Biochemist: The target is the flagellar export chaperone FliS from Sporosarcina: MITVKQAATAYRKMNATSLPPLTAVCQALAAIDEKLDEAHHYLEQSDEQWRDGLLKAQQLIFELMAMTNATSIEGERLLTLYIYANQTLVTSSLKADASGILEVQSIVRSLHADWQHAQKKQVLTPYI

The starting antibody Fv, numbered sequentially along each chain, is: VH: QVQLQESGPGLVKPSETLSLTCTVSGFSVSDYYWHWVRQAPGKGLEWLGVIARDGDTYYNTPFTSRLTISVDTSKNQFSLKLSSVTAADTAVYYCARQDRLALDHWGQGTLVTVSS VL: EIVLTQSPDFQSVTPKEKVTITCRASQSVFNLLHWYQQKPDQSPKLLIKHANKLESGIPSRFSGSGSGTDFTLTINSLEAEDAATYYCQQSLKTPETFGQGTKLEIK

Predicted starting complex, target first:
């Protein structure tokens, strides 16, 4: 099992030469929501596949963290929320508890709406 | 130790511009986010605005036309200008450092009175 | 604008007792809520950041809990020096906002 730090380092090395477009950020946020929705469903059925869903969501959160520029206040907010989301999923995995999954979904859905809005208006939010 | 010190005139006439400076010691002003917060006598805290590390500013809605926050990296200072002041702008003004989104260091505050 | 509503506005409490102060946000701020103490004629001081993380140098009798819209500051075994006004603050969205404050007196 690789650590959070090891995963983030590997992702940075892979992505050091490019920044994804707004579409890629929106797609990552949507994918996280989908994995969390699946994990919540499996957890309610006592199906251990929910743990795999949380791990996949965390991998996508690490990808978002690696592309976030913290020189803007929006970037610092995003990084703080991504760190909180990851910590909440770790706690949910340890406690087998759905409330943390739902809270992270709330964060991801709020961010997804914000990024979709920016994408449609062609307002560039700095990669934060 | 990080220290923040507000300075500026304690008395400003109505319709003029309130101008304050926060002098930062212990850290570079370019490494953090800097806020201005005020408190009218006997009242609560009112957030005025922030300047980000990239130089972008964000102001509370009532102040967007009157407020300017700026940084002088050569003097390690940041400043507030509030134009067209009235008696309602009488308050203690605080400068504050943001670290990880919380305001972890505050100046001691300076009272500015708007009176003719 | 996100409105933060604190309860109570004022509380008088016997030393050594437990105090709970609440902060309710008009919309979710997730964990981006912070607590400050302001003693008379002093600057505010950060107590708790990110809902539940105790700031370095703050006594362990202070704790924070909650997420989303409902947050609590708890002070166990009050001391005389805890007489102050307490503010919550959200940093999720600009404009950043403070609660109206809770004034705490100790009998």
């Amino acid at each position: 099992m690789i650590t959070v730090k090891q995963a983030a380092t590997a992702y940075r090395k892979m992505n050091a030469t490019s920044l994804p477009p707004l579409t890629a950020v929106c797609q990552a946020l949507a994918a996280i929501d989908e994995k969390l929705d699946e994990a919540h469903h499996y957890l309610e059925q006592s199906d251990e596949q929910w743990r795999d869903g949380l791990l996949k969501a965390q991998q996508l959160i690490f990808e978002l963290m690696a592309m976030t520029n913290a020189t803007s206040i929006e970037g610092e907010r995003l990084l703080t929320l991504y760190i909180y989301a990851n910590q909440t999923l770790v706690t949910s995995s340890l406690k087998a508890d759905a409330s943390g999954i739902l809270e992270v979904q709330s964060i991801v859905r709020s961010l997804h709406a914000d990024w979709q809005h920016a994408q449609k208006k062609q307002v560039l939010t700095p990669y934060i | 130790q990080v220290q923040l010190q507000e300075s500026g005139p304690g008395l400003v006439k109505p319709s003029e511009t309130l101008s304050l400076t926060c002098t930062v010691s212990g850290f570079s002003v370019s490494d953090y986010y800097w806020h201005w917060v005020r408190q009218a006598p006997g009242k609560g805290l009112e957030w005025l605005g922030v300047i980000a590390r990239d130089g972008d500013t964000y102001y509370n809605t009532p102040f967007t036309s009157r407020l300017t926050i700026s940084v002088d990296t050569s003097k390690n200072q940041f400043s507030l200008k509030l134009s067209s002041v009235t008696a309602a702008d009488t308050a203690v003004y605080y400068c504050a450092r943001q670290d990880r989104l919380a305001l972890d260091h505050w100046g001691q505050g300076t009272l500015v009175t708007v009176s003719s | 604008e996100i409105v933060l509503t604190q309860s109570p506005d004022f509380q008088s409490v016997t030393p050594k007792e437990k105090v709970t102060i609440t902060c309710r946000a008009s919309q979710s701020v997730f964990n981006l809520l912070h607590w400050y103490q302001q003693k008379p004629d002093q600057s505010p001081k950060l107590l708790i950041k990110h809902a539940n993380k105790l700031e370095s140098g703050i006594p362990s009798r202070f704790s924070g809990s909650g997420s989303g819209t409902d947050f609590t500051l708890t002070i166990n075994s009050l001391e005389a020096e805890d007489a102050a006004t307490y503010y919550c603050q959200q940093s999720l969205k600009t404009p950043e906002t403070f609660g109206q404050g809770t004034k705490l007196e100790i009998k």

Structural biologist: Every structure and binding outcome here is computed, and none is measured.

Biochemist: What happens with VH p.Leu101Phe plus VL p.Phe30Tyr and p.Asn31Arg?

Structural biologist: Predicted binding is greatly reduced. Originally, VH Leu101 rests against target Glu76, Arg77 and Thr80, VL Phe30 against Leu81, Ile107 and Ser110, and VL Asn31 against Tyr84. The larger replacements may crowd these helices, but no reliable pose emerges to show it.

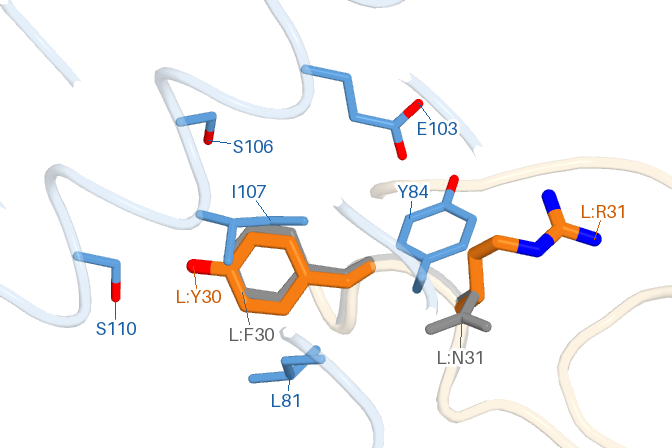
VL p.Phe30Tyr and p.Asn31Arg are overlaid on the earlier pose, with old side chains gray, new ones orange, and target residues including Leu81, Tyr84 and Ile107 blue. The close-ups each come from a single predicted structure, whose polar contacts are dashed; only those that persist from model to model count as bonds in the text.

Biochemist: And VH p.Arg100Glu with VL p.Asn31Thr and p.Ser91Thr?

Structural biologist: This mutant is far less likely to bind, by the model, and cannot be placed confidently. The backbones of VH Arg100 and VL Ser91 originally hydrogen-bond to target Glu76 and Arg77, respectively. A glutamate near Glu76 might be repelled.

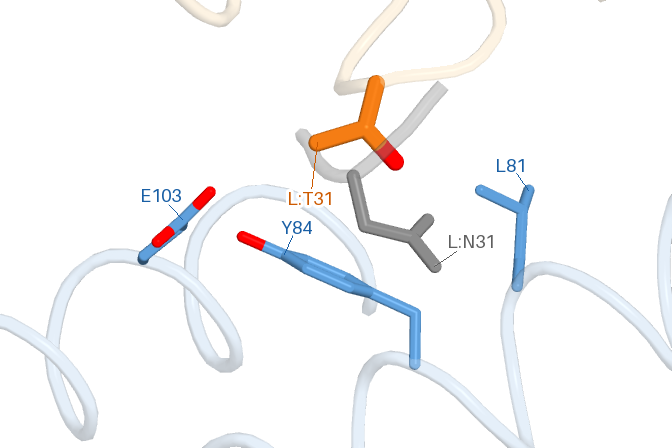
VL p.Asn31Thr is shown near target Leu81, Tyr84 and Glu103.

Biochemist: What about VH p.Tyr33Ile and p.Arg53Lys with VL p.Phe30His?

Structural biologist: They are predicted to boost binding, making this the running best. VH Ile33 gives up tyrosine's hydrogen bonds to target Ala70, Ser72 and Glu76. VH Lys53 exchanges arginine's bond to Ala70 for packing and a backbone bond with Thr71, while VL His30 keeps Leu81 and Ile107. The smaller VH residues may let the target loop settle differently, though no mutation is isolated.

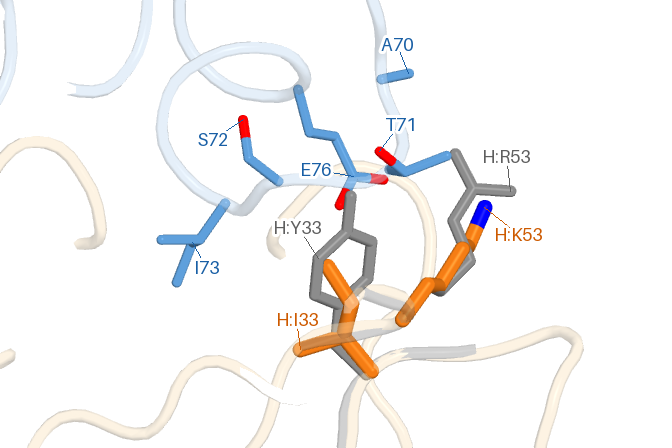
VH p.Tyr33Ile and p.Arg53Lys appear by target Ala70, Thr71 and Glu76, with the old binder overlaid on the new pose.

Biochemist: How does VH p.Asp54Gln fare with VL p.Ser28Phe and p.Leu92Tyr?

Structural biologist: Predicted binding is sharply reduced. VH Gln54 loses aspartate's salt bridge to target Lys13 and its backbone bond to Thr71. VL Tyr92 gains contacts with Leu81 and Ser110, but VL Phe28 only grazes the target, and VL Thr94 loses its bond to Arg77. The gains apparently cannot cover the losses.

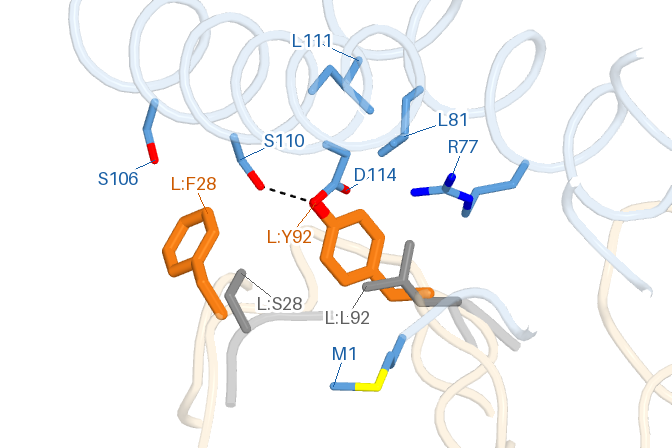
VL p.Leu92Tyr and p.Ser28Phe are drawn with target Arg77, Leu81, Ser106 and Ser110.

Biochemist: What of VH p.Gln98Lys and p.Arg100Lys with VL p.His30Phe?

Structural biologist: These are predicted to diminish binding. VH Gln98 hydrogen-bonds to target Glu76, whereas lysine brings a probably unfavorable positive charge near Arg77. VH Lys100 loses the backbone bond to Glu76, and salt bridges to target Lys13 disappear. VL Phe30 touches the same residues as histidine.

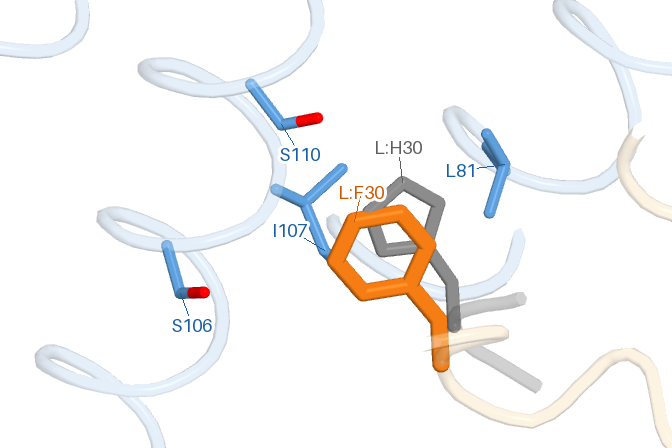
VL p.His30Phe is shown beside target Leu81 and Ile107.

Biochemist: And VH p.Leu101Asn with VL p.Leu32Phe and p.Lys53Tyr?

Structural biologist: By the model, binding is much less likely. VH Asn101 hydrogen-bonds to target Thr80 but abandons leucine's packing against Glu76 and Arg77, suggesting that nonpolar coverage matters here. VL Phe32 adds contact with Arg77, while VL Tyr53 finds no lasting partner.

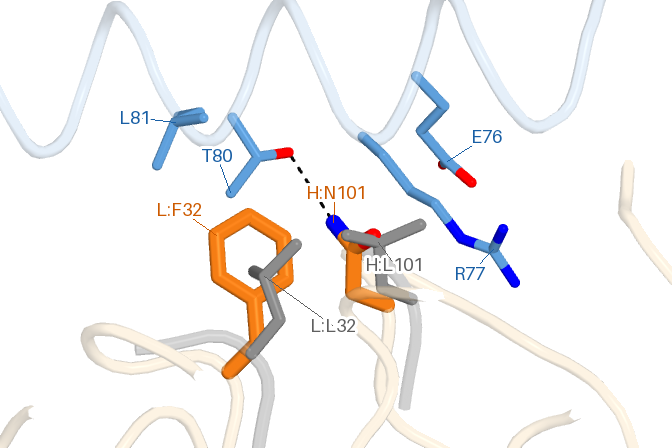
VH p.Leu101Asn and VL p.Leu32Phe appear with target Glu76, Arg77, Thr80 and Leu81.

Biochemist: What do VH p.Lys53Asp and VL p.Leu32Val do?

Structural biologist: They greatly diminish predicted binding, leaving no trustworthy pose. In the running best, VH Lys53 holds target Thr71, and VL Leu32 covers Thr80 and Leu81. Aspartate may suit this acidic neighborhood poorly, and valine may be too short.

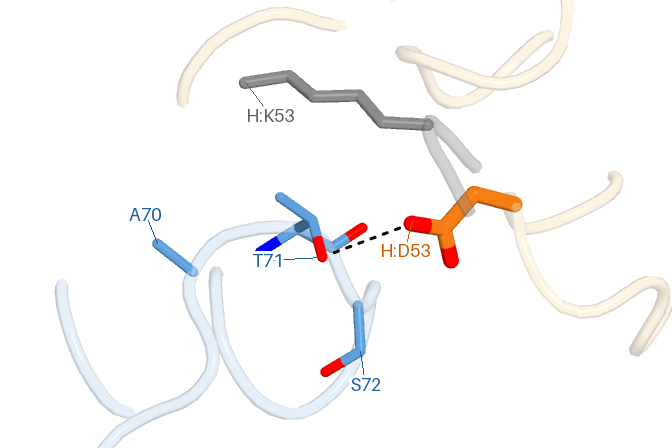
VH p.Lys53Asp is drawn by target Ala70, Thr71 and Ser72.

Biochemist: How about VH p.Asp54Asn with VL p.Thr94Ser?

Structural biologist: Predicted binding is improved, and both mutations carry forward. VH Asn54 keeps the backbone bond to target Thr71 and still lies against Thr71 and Ser72, although the salt bridges to Lys13 go. VL Ser94 only brushes Arg77, which threonine hydrogen-bonds. Elsewhere, VL Lys93 gains a salt bridge to target Asp114, which may offset those losses.

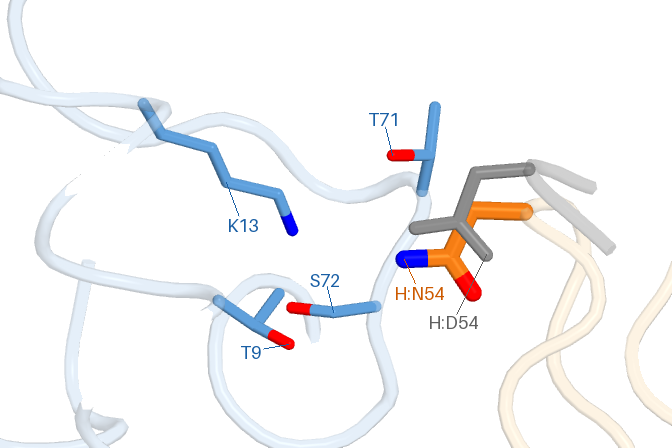
VH p.Asp54Asn is shown with target Lys13, Thr71 and Ser72.

Biochemist: And VH p.Tyr58Leu with VL p.Asn31Trp and p.His50Gln?

Structural biologist: That combination is predicted to diminish binding markedly. VH Leu58 keeps target Ile73 but loses Glu74, and VL Gln50 loosens contact with Thr80. VL Trp31 spreads from Tyr84 onto Thr80 and Leu81. Its bulk might shift the binder, since VH Asn54 also loses its backbone bond to Thr71.

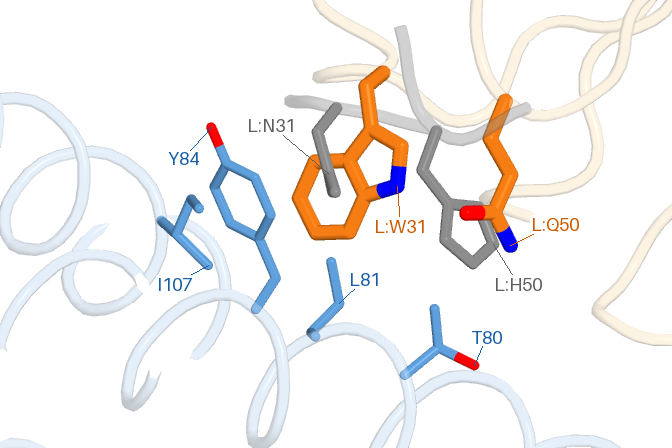
VL p.Asn31Trp and p.His50Gln appear beside target Thr80, Leu81 and Tyr84.

Biochemist: What follows from VH p.Thr57Trp with VL p.Asn31Ile and p.Lys93Phe?

Structural biologist: Predicted binding is reduced. VH position 57 has no stable contact either way, and VL Ile31 still meets target Tyr84. VL Phe93 cannot keep lysine's salt bridge to Asp114, which plausibly contributes.

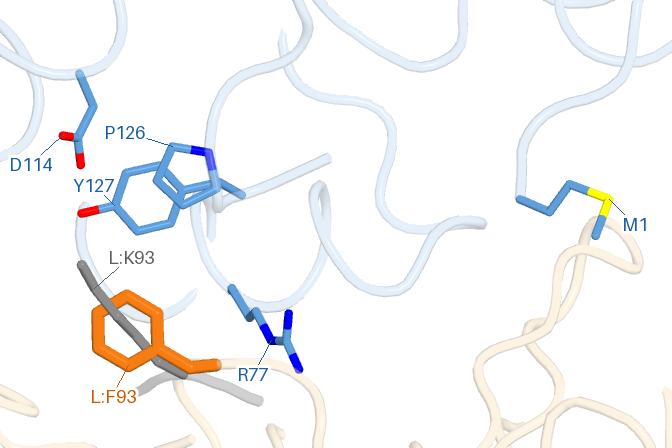
VL p.Lys93Phe is drawn near target Arg77 and Asp114.

Biochemist: What about p.Tyr58Pro, p.Gln98Met and p.Ala102Pro, all in VH?

Structural biologist: This mutant is more likely to bind, by the model, and becomes the running best. VH Met98 replaces a hydrogen bond to target Glu76 with packing against Ile73 and Glu76. VH Pro58 gives up Glu74 and only skims Ile73, and VH Pro102, like alanine, makes no persistent contact. Nonpolar packing or stiffer loops could be responsible, but their effects cannot be separated.

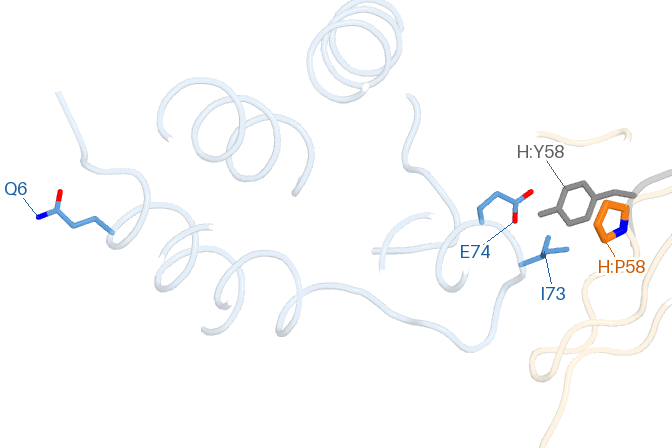
VH p.Tyr58Pro is shown by target Ile73 and Glu74.

Biochemist: And VH p.Asn54Arg, p.Arg100Asn and p.Leu101Ile?

Structural biologist: Together they diminish predicted binding. VH Arg54 still touches target Thr71 and Ser72 but lacks the backbone bond, a possible cause. VH Asn100 loses faint contacts with Thr80 and Ile83, while VH Ile101 retains leucine's partners.

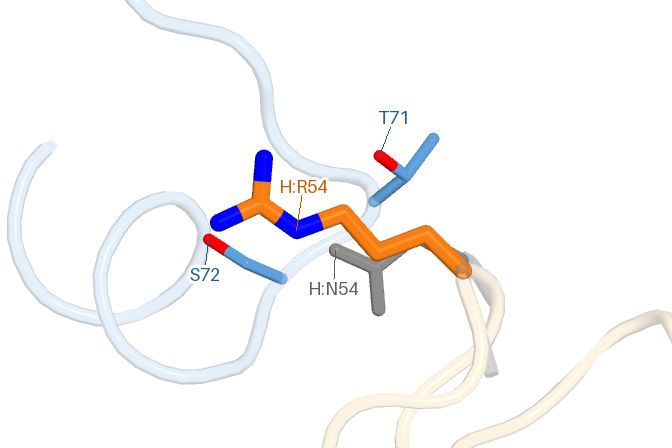
VH p.Asn54Arg appears beside target Thr71 and Ser72.

Biochemist: How do VH p.His35Asn and p.Leu101Tyr fare with VL p.Glu96Arg?

Structural biologist: Predicted binding is severely reduced, with no dependable pose. VL Glu96 normally forms a salt bridge with target Arg77, so arginine would probably turn attraction into repulsion. VH Tyr101 may crowd the same helix, whereas VH His35 has only a glancing contact with Ile73 to lose.

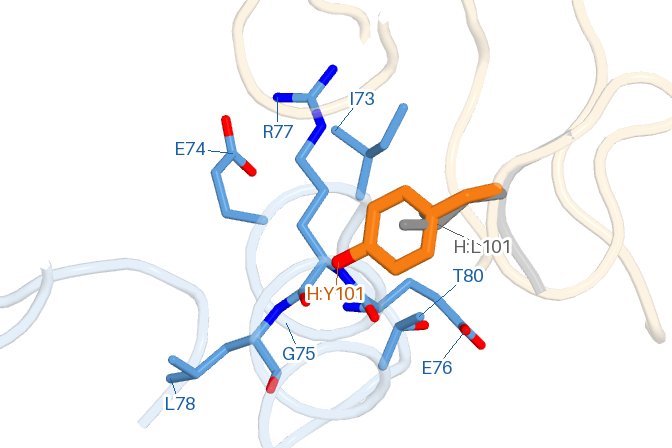
VH p.Leu101Tyr is overlaid on the earlier pose near target Ile73, Glu76, Arg77 and Thr80.

Biochemist: What if VH p.Leu101Tyr comes with VH p.Ala52His and p.Asn54Leu?

Structural biologist: The model makes this mutant far less likely to bind, and its placement is uncertain. In the running best, VH Ala52 sits against target Ser72, with VH Asn54 holding the same loop. Histidine might not fit there, and tyrosine at VH 101 is again suspect, though never tested alone.

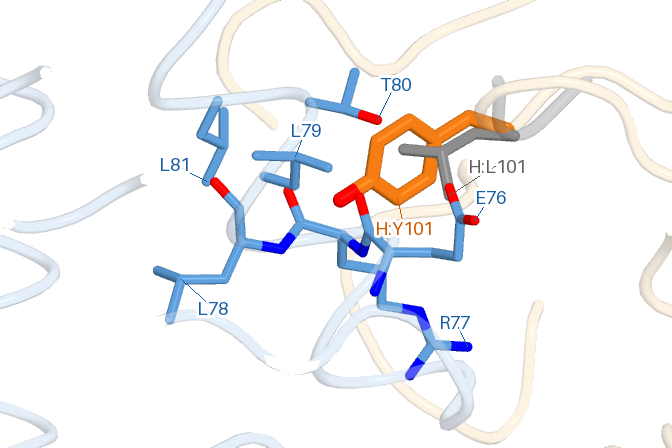
VH p.Leu101Tyr is superimposed on the earlier pose beside target Glu76, Arg77, Thr80 and Leu81.

Biochemist: And VH p.Met98Tyr with VL p.Asn31His and p.Glu96Asn?

Structural biologist: These are predicted to diminish binding greatly. VH Tyr98 keeps target Ile73 but loses Glu76, and VL His31 stays against Tyr84. VL Asn96 offers Arg77 a hydrogen bond in place of the salt bridge, suggesting that the charge itself matters.

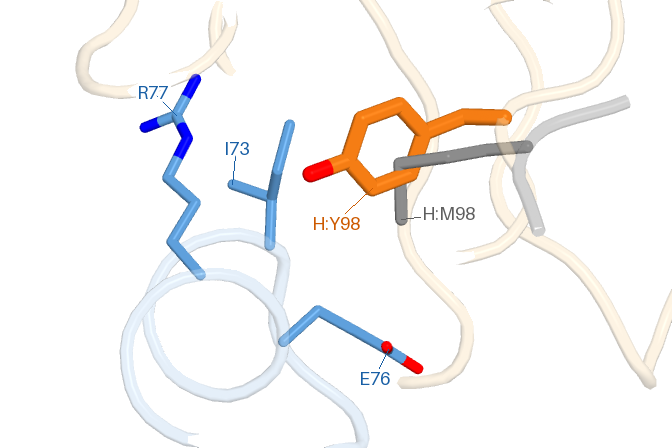
VH p.Met98Tyr is drawn with target Ile73, Glu76 and Arg77.

Biochemist: What of VH p.Ile33Pro and p.Ala52Ser with VL p.Lys93Asp?

Structural biologist: Binding is less likely, by the model. VH Pro33 retains target Ile73, and VH Ser52 touches it as well as Ser72, but VH Met98 loses its hold on Ile73. VL Asp93 drops a marginal contact with Asp114, perhaps through repulsion. These small changes do not clearly explain the result.

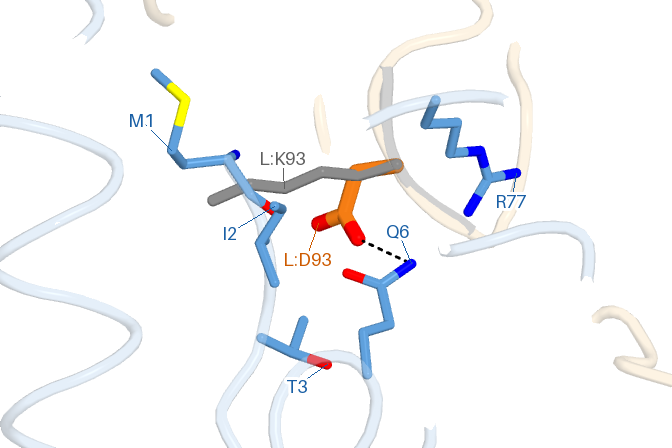
VL p.Lys93Asp appears near target Met1 and Arg77, with the old binder overlaid on the new pose.

Biochemist: How about VL p.Lys93Arg and p.Ser94Asp?

Structural biologist: Predicted binding is essentially unchanged, so the running best stays. VL Arg93 forms a salt bridge with target Asp114, and VL Asp94 turns serine's hydrogen bond to Arg77 into another. However, VL Asp94 also approaches target Glu74, and that repulsion may cancel the gains.

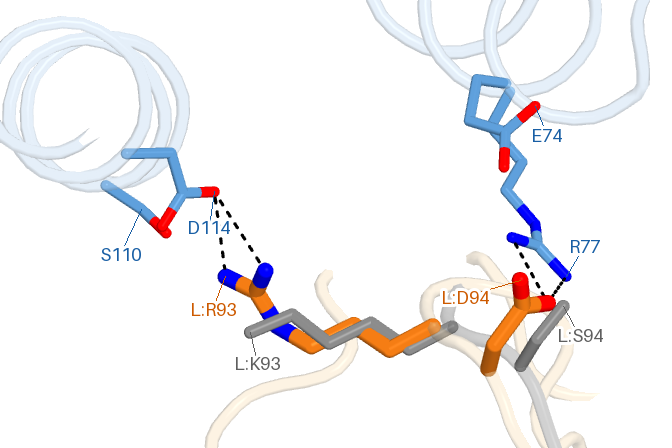
VL p.Lys93Arg and p.Ser94Asp are shown with target Glu74, Arg77 and Asp114.

Biochemist: Which design is best overall?

Structural biologist: It carries VH p.Tyr33Ile, p.Arg53Lys, p.Asp54Asn, p.Tyr58Pro, p.Gln98Met and p.Ala102Pro, with VL p.Phe30His and p.Thr94Ser: VH: QVQLQESGPGLVKPSETLSLTCTVSGFSVSDYIWHWVRQAPGKGLEWLGVIAKNGDTPYNTPFTSRLTISVDTSKNQFSLKLSSVTAADTAVYYCARMDRLPLDHWGQGTLVTVSS VL: EIVLTQSPDFQSVTPKEKVTITCRASQSVHNLLHWYQQKPDQSPKLLIKHANKLESGIPSRFSGSGSGTDFTLTINSLEAEDAATYYCQQSLKSPETFGQGTKLEIK

Its predicted binding is greatly improved over the start, and its interface is modelled with confidence.

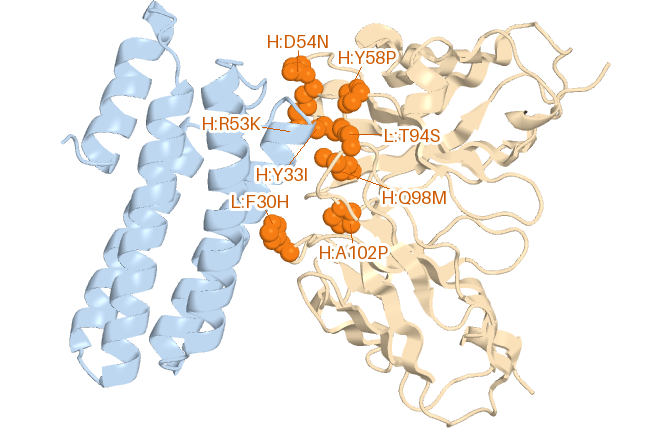
The final complex shows the target in pale blue and the binder in pale orange, with side chains that differ from the start as orange spheres.

Biochemist: So what does this target want from a binder?

Structural biologist: The predictions favor backbone hydrogen bonds from VH Lys53 and Asn54 to target Thr71, with the lysine also pairing with Glu76 and small VH Ala52 against Ser72. They favor nonpolar side chains around target Ile73, supplied by VH Ile33, Val50 and Met98. Along the helix, VH Leu101 covers Glu76, Arg77 and Thr80, while acidic VL Glu96 pairs with Arg77, supported by VL Ser94 and the VL Ser91 backbone. VL His30, Asn31 and Leu32 cover the target patch of Leu81, Tyr84 and Ile107.

They disfavor removing the negative charge at VL 96, losing the backbone bonds to target Thr71, and placing positive charge beside Arg77. Every mutant replacing VH Leu101, VL Asn31 or VL Leu32 also has reduced predicted binding. Because the mutations come in groups, each of these preferences remains an inference.